The starting design is a 92-residue minibinder against a DUF4912 domain-containing protein from Dethiobacter alkaliphilus. All the complexes here are computer models, and every binding outcome is a prediction drawn from them rather than a measurement.

Target sequence: MTACQHIRENAMHLMVQTPYTLFAYWDVTPEYLELAKSSLPGEHFGLQIRLVRETAEGAEIADTLSIPSQEIKGRTYFSRQNPYNAYYAELGLSYQGGFFTLLRSAPVITPPAGKATKHLMPKSTTESHRKDTSGSQLVPDSLPFAYSPAENKGSRGD

Starting binder: MRRRYEFEIDVEEIPDSFQEQLPPGEIVPSFRYTNEEGNIRIRLTLEKVSENRLRLEMDVEAGGDVEEALEFALHILRNFMRFLRRRRRRRR

Predicted structure:
Amino acid sequence: MTACQHIRENAMHLMVQTPYTLFAYWDVTPEYLELAKSSLPGEHFGLQIRLVRETAEGAEIADTLSIPSQEIKGRTYFSRQNPYNAYYAELGLSYQGGFFTLLRSAPVITPPAGKATKHLMPKSTTESHRKDTSGSQLVPDSLPFAYSPAENKGSRGD
Amino acid sequence: MRRRYEFEIDVEEIPDSFQEQLPPGEIVPSFRYTNEEGNIRIRLTLEKVSENRLRLEMDVEAGGDVEEALEFALHILRNFMRFLRRRRRRRR
Repeated sequence: MTACQHIRENAMHLMVQTPYTLFAYWDVTPEYLELAKSSLPGEHFGLQIRLVRETAEGAEIADTLSIPSQEIKGRTYFSRQNPYNAYYAELGLSYQGGFFTLLRSAPVITPPAGKATKHLMPKSTTESHRKDTSGSQLVPDSLPFAYSPAENKGSRGD
Repeated sequence: MRRRYEFEIDVEEIPDSFQEQLPPGEIVPSFRYTNEEGNIRIRLTLEKVSENRLRLEMDVEAGGDVEEALEFALHILRNFMRFLRRRRRRRR
């Protein structure tokens, strides 16, 4: 029995199901989870999945799901979401109000509401060259979140 | 404030879950932390340099007390490195 068949361990996937519903699948190894837990001081209650929506003002949390600590592999749906919006999902640990992300999915864009247009899913590549690249168009699987330049805050820290 | 640190560390064995399917030079999944206020952000990224050597990159952004943010980032980094250096599991 070789264990080398599991090429996709430590991955999170997000897919559009309808303009209002997304589907997420995740698989995290116990070792990666233990590393994350060991990196934080104190305790936490386990895993959370959060759905992030990118807006003109930045990223906001569209939904969260607490999952049992034993559910290191699973799937879920996120309903009541906005059409024509960019989303990605994160799996991580909630700690003192903050969030320690272990996995992040590639971004997806929900199609327009109703069947208003024939060319659903207008390619986000069309245009607007997003200046904030908080993961919408970047490759999240190798450099998720990466180096978003929109994160400068202190006037001197720039 | 924004600071980027790079470190190379020796490890006895890179965990399979970190390097499965990735050739040398590929970046494995990384951790990100954001505090509640959103004014402290820390990112840790790993890159395999060779069979027993990793390059770790830590990017820290802070919009307030820089010293506090760096102390927290160092805490995370130390625990991260400790885990990577001692991990040896027979079972996968």

The binder lays its second strand alongside a target strand, with backbone hydrogen bonds from binder Arg32 and Thr34 to target Thr101 and Phe99. Binder Phe31 sits among target Tyr32, Leu35, Ala36, Phe100 and Leu102, and the binder's loop residues Phe18 and Pro29 also lean on Tyr32. The binder's helix runs past the target's, with Phe72, His75, Ile76, Asn79, Phe80 and Phe83 facing a surface that includes target Leu35, Ser39, Pro41 and Phe100.

## Variant 1: position 76

The Ile76→Leu variant's engagement with the target likely fades. Ile76, on the binder's helix, rests against target Phe100, and with leucine the model finds no reliable placement for the binder. The two residues are equally large and similarly greasy, but isoleucine branches closer to the backbone, so shape may be what matters here. The starting design stays.

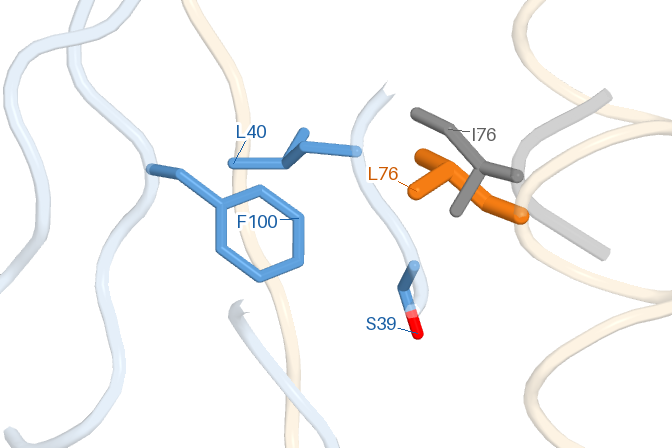
Ile76→Leu near target Ser39, Leu40 and Phe100, with the old side chain gray, the new one orange and target residues blue, as in all the close-ups. Each close-up shows one of several predicted models, with close polar atoms joined by dashes; the text goes by what most predictions agree on, which may be fewer bonds.

## Variant 2: position 35

Asn35→Glu in the binder: likely a much poorer binder than the starting design. Asn35 lies in the loop just past the paired strand and only grazes target Gly98, while the variant has no dependable docking position. Asparagine often supports tight turns, so a longer, charged residue might disturb this one. The change is dropped.

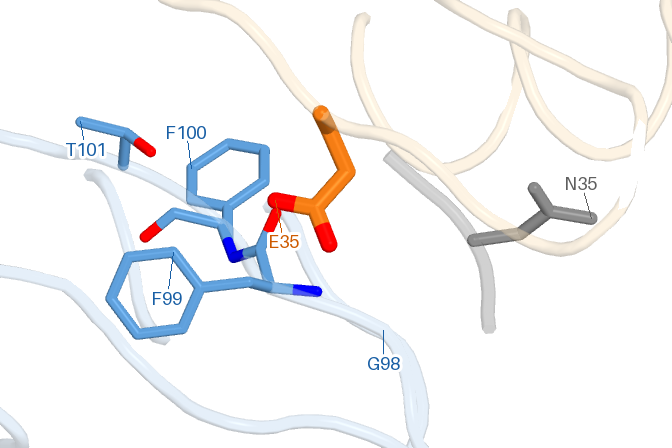
Asn35→Glu laid onto the earlier design's pose, beside target Gly98, Phe99, Phe100 and Thr101.

## Variant 3: position 62

Swapping in Ala62→Asn is predicted to leave the design a far weaker binder of the target. Ala62, on the binder's fourth strand, has no lasting target contact, yet the variant's placement becomes uncertain. The contacts don't explain this, though a larger polar residue could unsettle the binder's own fold. Alanine stays.

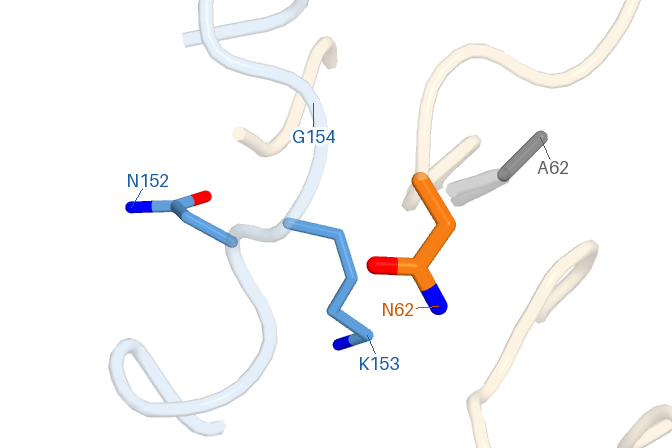
Ala62→Asn laid onto the earlier design's pose, with target Asn152, Lys153 and Gly154.

## Variant 4: positions 29 and 36

With Pro29→Gln and Glu36→Asp, the binder is expected to bind less tightly. These loop residues flank the paired strand, with Pro29 against target Tyr32 and Glu36 against target Gly97. The variant doesn't settle into a convincing complex. Glutamine gives up a rigid ring that suits an aromatic neighbor, and aspartate keeps the charge but shortens the reach. Either could be responsible, and neither is kept.

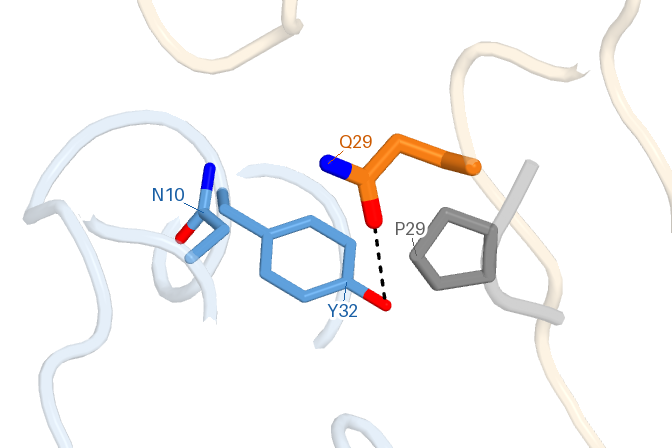
Pro29→Gln, one of the two changes, with target Asn10 and Tyr32.

## Variant 5: position 32

The Arg32→Lys variant's hold on the target likely weakens. Binder Arg32 pairs through its backbone with target Thr101, and its side chain lies against target Arg104 despite their like charges. With lysine, the binding geometry is unresolved. Two arginines can stack their flat guanidinium groups, so lysine may keep the repulsion while losing that compensation. Arginine is retained.

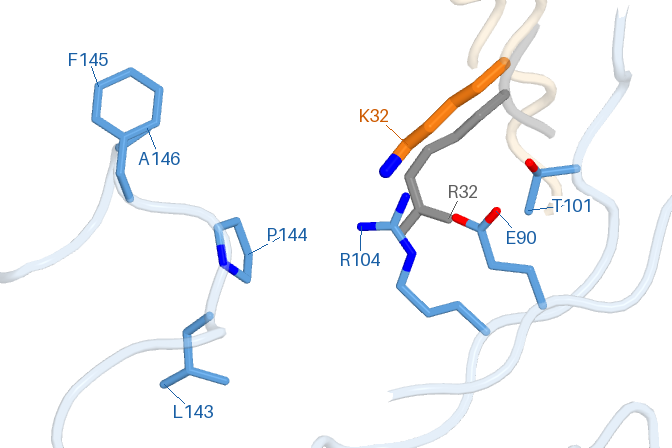
Arg32→Lys with nearby target residues including Glu90, Thr101, Arg104 and Phe145.

## Variant 6: position 31

Phe31→Tyr in the binder: likely a far poorer binder than the starting design. Phe31 reaches from the paired strand into the pocket formed by target Tyr32, Leu35, Ala36, Phe100 and Leu102, and the tyrosine version can't be placed with confidence. The added hydroxyl needs both room and a hydrogen-bond partner, and this largely nonpolar pocket may offer neither. The starting design remains the best so far.

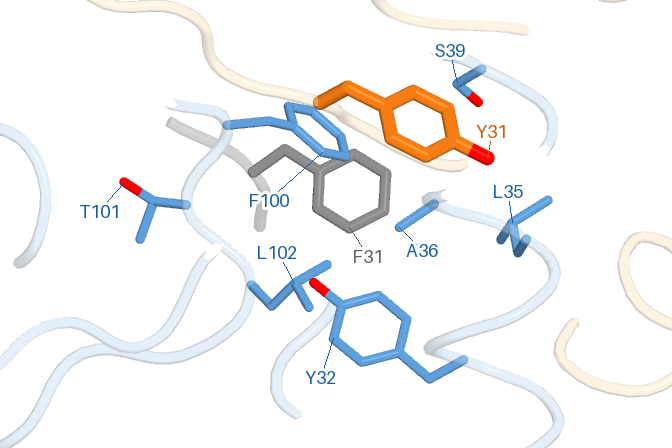
Phe31→Tyr among target residues including Tyr32, Leu35, Ala36, Phe100 and Leu102.

## Variant 7: position 21

Swapping in Gln21→Tyr will probably leave the design a weaker binder, according to the prediction. Gln21 sits in a binder loop without any consistent target contact, and the variant has no well-defined bound position. There is no lost side-chain contact to account for the result, and the change is set aside.

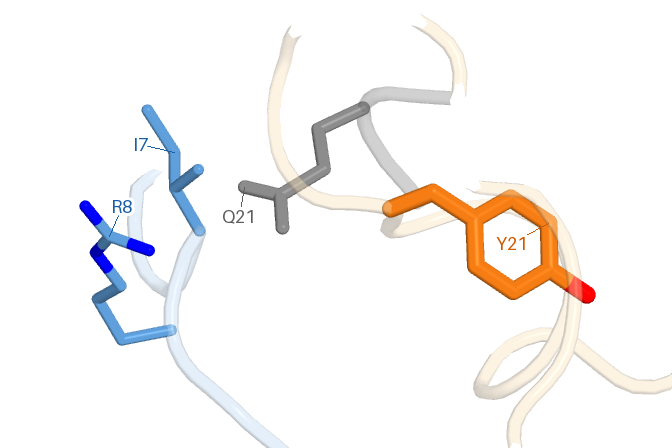
Gln21→Tyr laid onto the earlier design's pose, near target Ile7 and Arg8.

## Variant 8: positions 74 and 85

With Leu74→Phe and Arg85→Glu, the binder is expected to bind more tightly. Both positions are on the binder's helix, and neither holds a contact with the target before or after, so any benefit is presumably indirect. Phenylalanine might fill out the binder's own packing, and glutamate might ease repulsion in its arginine-rich tail. The two can't be credited separately, and both are carried forward as the best design so far.

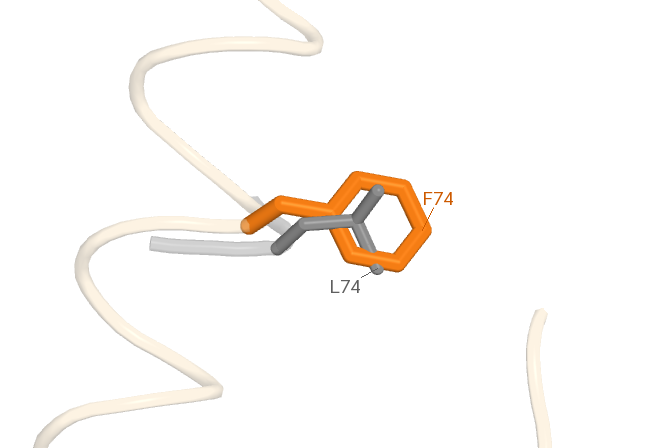
Leu74→Phe, one of the two changes, with no target residue near enough to draw.

## Variant 9: positions 17 and 36

With Ser17→Lys and Glu36→Asn together, engagement with the target likely falls off sharply. In the best design so far, the binder's loop residues Ser17 and Glu36 touch target Thr29 and Gly97 respectively. The variant yields no trustworthy arrangement. Lysine may be too long for the spot serine occupies, while asparagine removes both length and charge at 36. That position has now been shortened in two losing variants, but never alone, so its role stays open. Both changes are discarded.

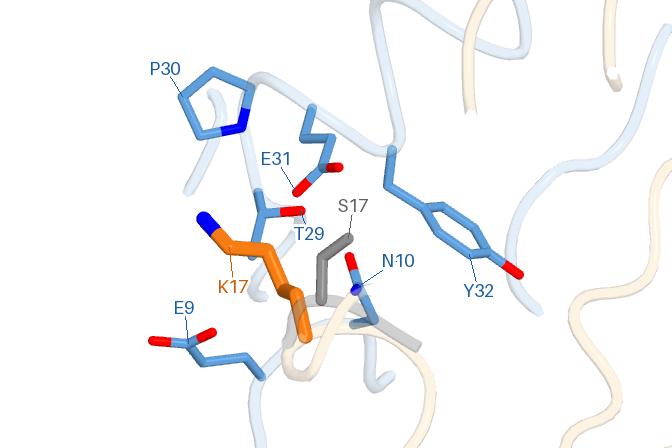
Ser17→Lys, one of the two changes, laid onto the earlier design's pose near target residues including Asn10, Thr29 and Glu31.

## Variant 10: position 31

Phe31→Leu in the binder: likely a better binder than the best design so far. Leucine keeps the ring's contacts with target Tyr32, Leu35, Phe100 and Leu102 and adds Ala36, which phenylalanine no longer reaches in the design being compared. The neighboring loop gains too: binder Phe18 meets target Glu31, Val28 meets Tyr32, and Pro29 meets Asn10.

Taken with the tyrosine result, this suggests a pocket that prefers a compact, purely hydrophobic side chain, which may let the surrounding binder residues settle closer. Leu31 joins Phe74 and Glu85 in the best design so far.

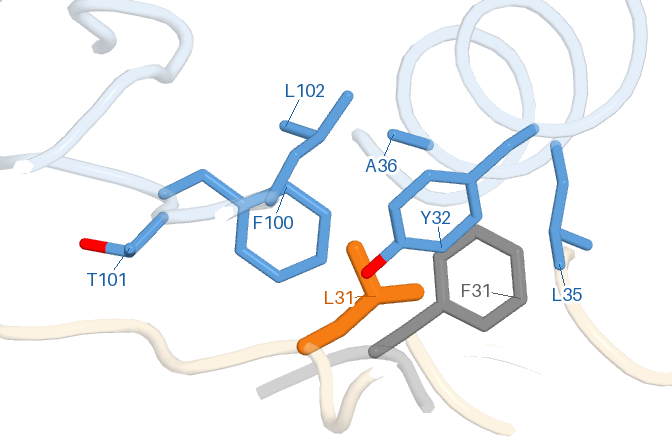
Phe31→Leu among target residues including Tyr32, Leu35, Ala36, Phe100 and Leu102.

## Variant 11: positions 72 and 76

Swapping in Phe72→Leu and Ile76→Met is predicted to leave the design a much weaker binder. On the binder's helix, Leu72 keeps phenylalanine's contacts with target Pro41 and Tyr95. Ile76 by now rests on target Ser39, and methionine reaches both Ser39 and Phe100.

The binder also shifts. Its His75 gains target Ser39, and its Asn79 touches Ser38 and hydrogen-bonds to that residue's backbone. Meanwhile binder Ser17 loses target Thr29 and a hydrogen bond to Glu31, and Phe18 also leaves Glu31. The helix's gains appear to come at the loop's expense, and neither change is kept.

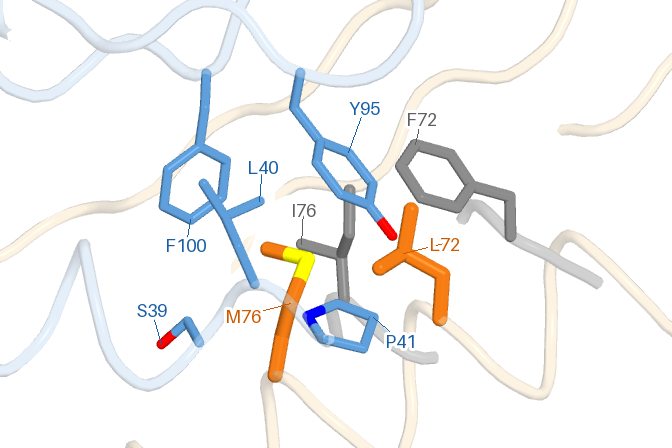
Phe72→Leu and Ile76→Met with target Ser39, Leu40, Pro41, Tyr95 and Phe100.

## Variant 12: position 76

With Ile76→Met alone, the binder is expected to bind far less tightly. The side chain trades target Ser39 for Phe100, and the binder shifts again. Binder Val28 comes off target Tyr32, Pro29 leaves Asn10, and Asn79 loses its hydrogen bond to the Ser39 backbone.

Methionine is thus enough for a large predicted loss, which leaves the effect of Phe72→Leu unknown. Since leucine also fared worse at 76, isoleucine's short, branched shape may be what seats the helix. It stays in place.

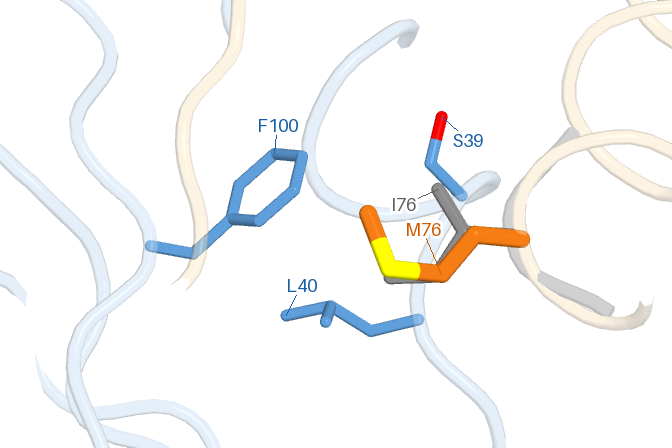
Ile76→Met with target Ser39, Leu40 and Phe100.

## Variant 13: position 87

The Arg87→Met variant's engagement with the target likely drops steeply. Arg87, late in the binder's helix, only brushes target Glu31 and Glu34. Methionine settles against Glu31, but the binder moves: its Ser17 loses Thr29 and the hydrogen bond to Glu31, and its Phe18 loses Glu31 as well. A positive charge may suit this acidic patch even without steady contact, so a new nonpolar contact could be a poor trade. The change is dropped.

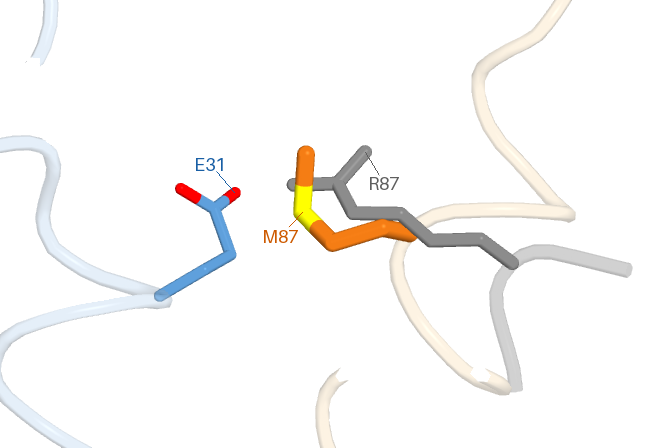
Arg87→Met beside target Glu31, with the old binder laid onto the new pose.

## Variant 14: position 30

Ser30→Pro in the binder: likely a stronger binder than the best design so far. This loop position, just before the paired strand, skims target Tyr32, Thr101 and Leu102 with either residue, so the contacts don't account for the gain. Proline restricts the backbone and, next to Pro29, may hold the loop in a shape that presents Leu31 to its pocket. Pro30 is carried forward.

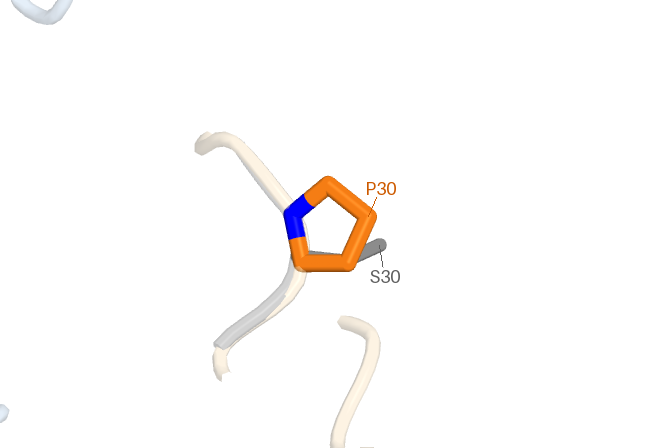
Ser30→Pro, with no target residue near enough to draw.

## Variant 15: position 87

Swapping in Arg87→Met, now with Pro30 present, is expected to leave the design a weaker binder. This time neither arginine nor methionine keeps a contact with the target, and the predicted loss is smaller than before. Direct contacts can't explain it, but both results would fit longer-range attraction to the target's glutamates, or a role for arginine in the binder's helix. Arg87 stays.

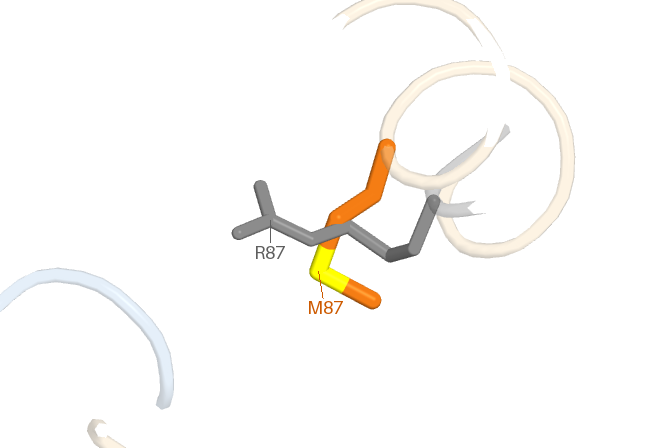
Arg87→Met in the Pro30 design, with no target residue near enough to draw.

## The resulting design and the target's preferences

The overall best is variant 14, which carries Ser30→Pro, Phe31→Leu, Leu74→Phe and Arg85→Glu. It is predicted to bind far better than the starting design, and its interface is modelled with confidence.

Final binder: MRRRYEFEIDVEEIPDSFQEQLPPGEIVPPLRYTNEEGNIRIRLTLEKVSENRLRLEMDVEAGGDVEEALEFAFHILRNFMRFLERRRRRRR

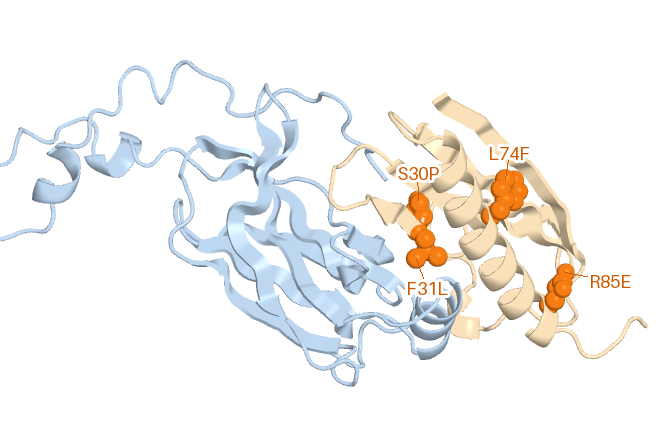
The whole final complex, with the target pale blue, the binder pale orange and the side chains that differ from the start as orange spheres.

The predictions favor a binder that pairs its backbone at positions 32 and 34 with target Thr101 and Phe99, and places a compact hydrophobic residue at 31 against target Tyr32, Phe100 and Leu102. Leucine does best there of the three tried, and arginine is preferred to lysine at 32. The favored loop has prolines at 29 and 30, gathers Phe18, Val28 and Pro29 around target Tyr32, and offers a small hydrogen-bonding Ser17 to target Glu31.

On the binder's helix, the models favor isoleucine at 76 beside target Ser39, with Asn79 bonding to that serine's backbone. Phe72 and His75 cover target Pro41, and Phe80 and Phe83 cover Leu35, though none of these ring side chains is tested alone. Away from steady contact, the preferences are Asn35, Ala62, Gln21, Arg87 and the Phe74 and Glu85 pair.

The predictions argue against tyrosine at 31, leucine or methionine at 76, methionine at 87, and changes that win a local contact while pulling the binder's loop away from target Glu31 and Tyr32.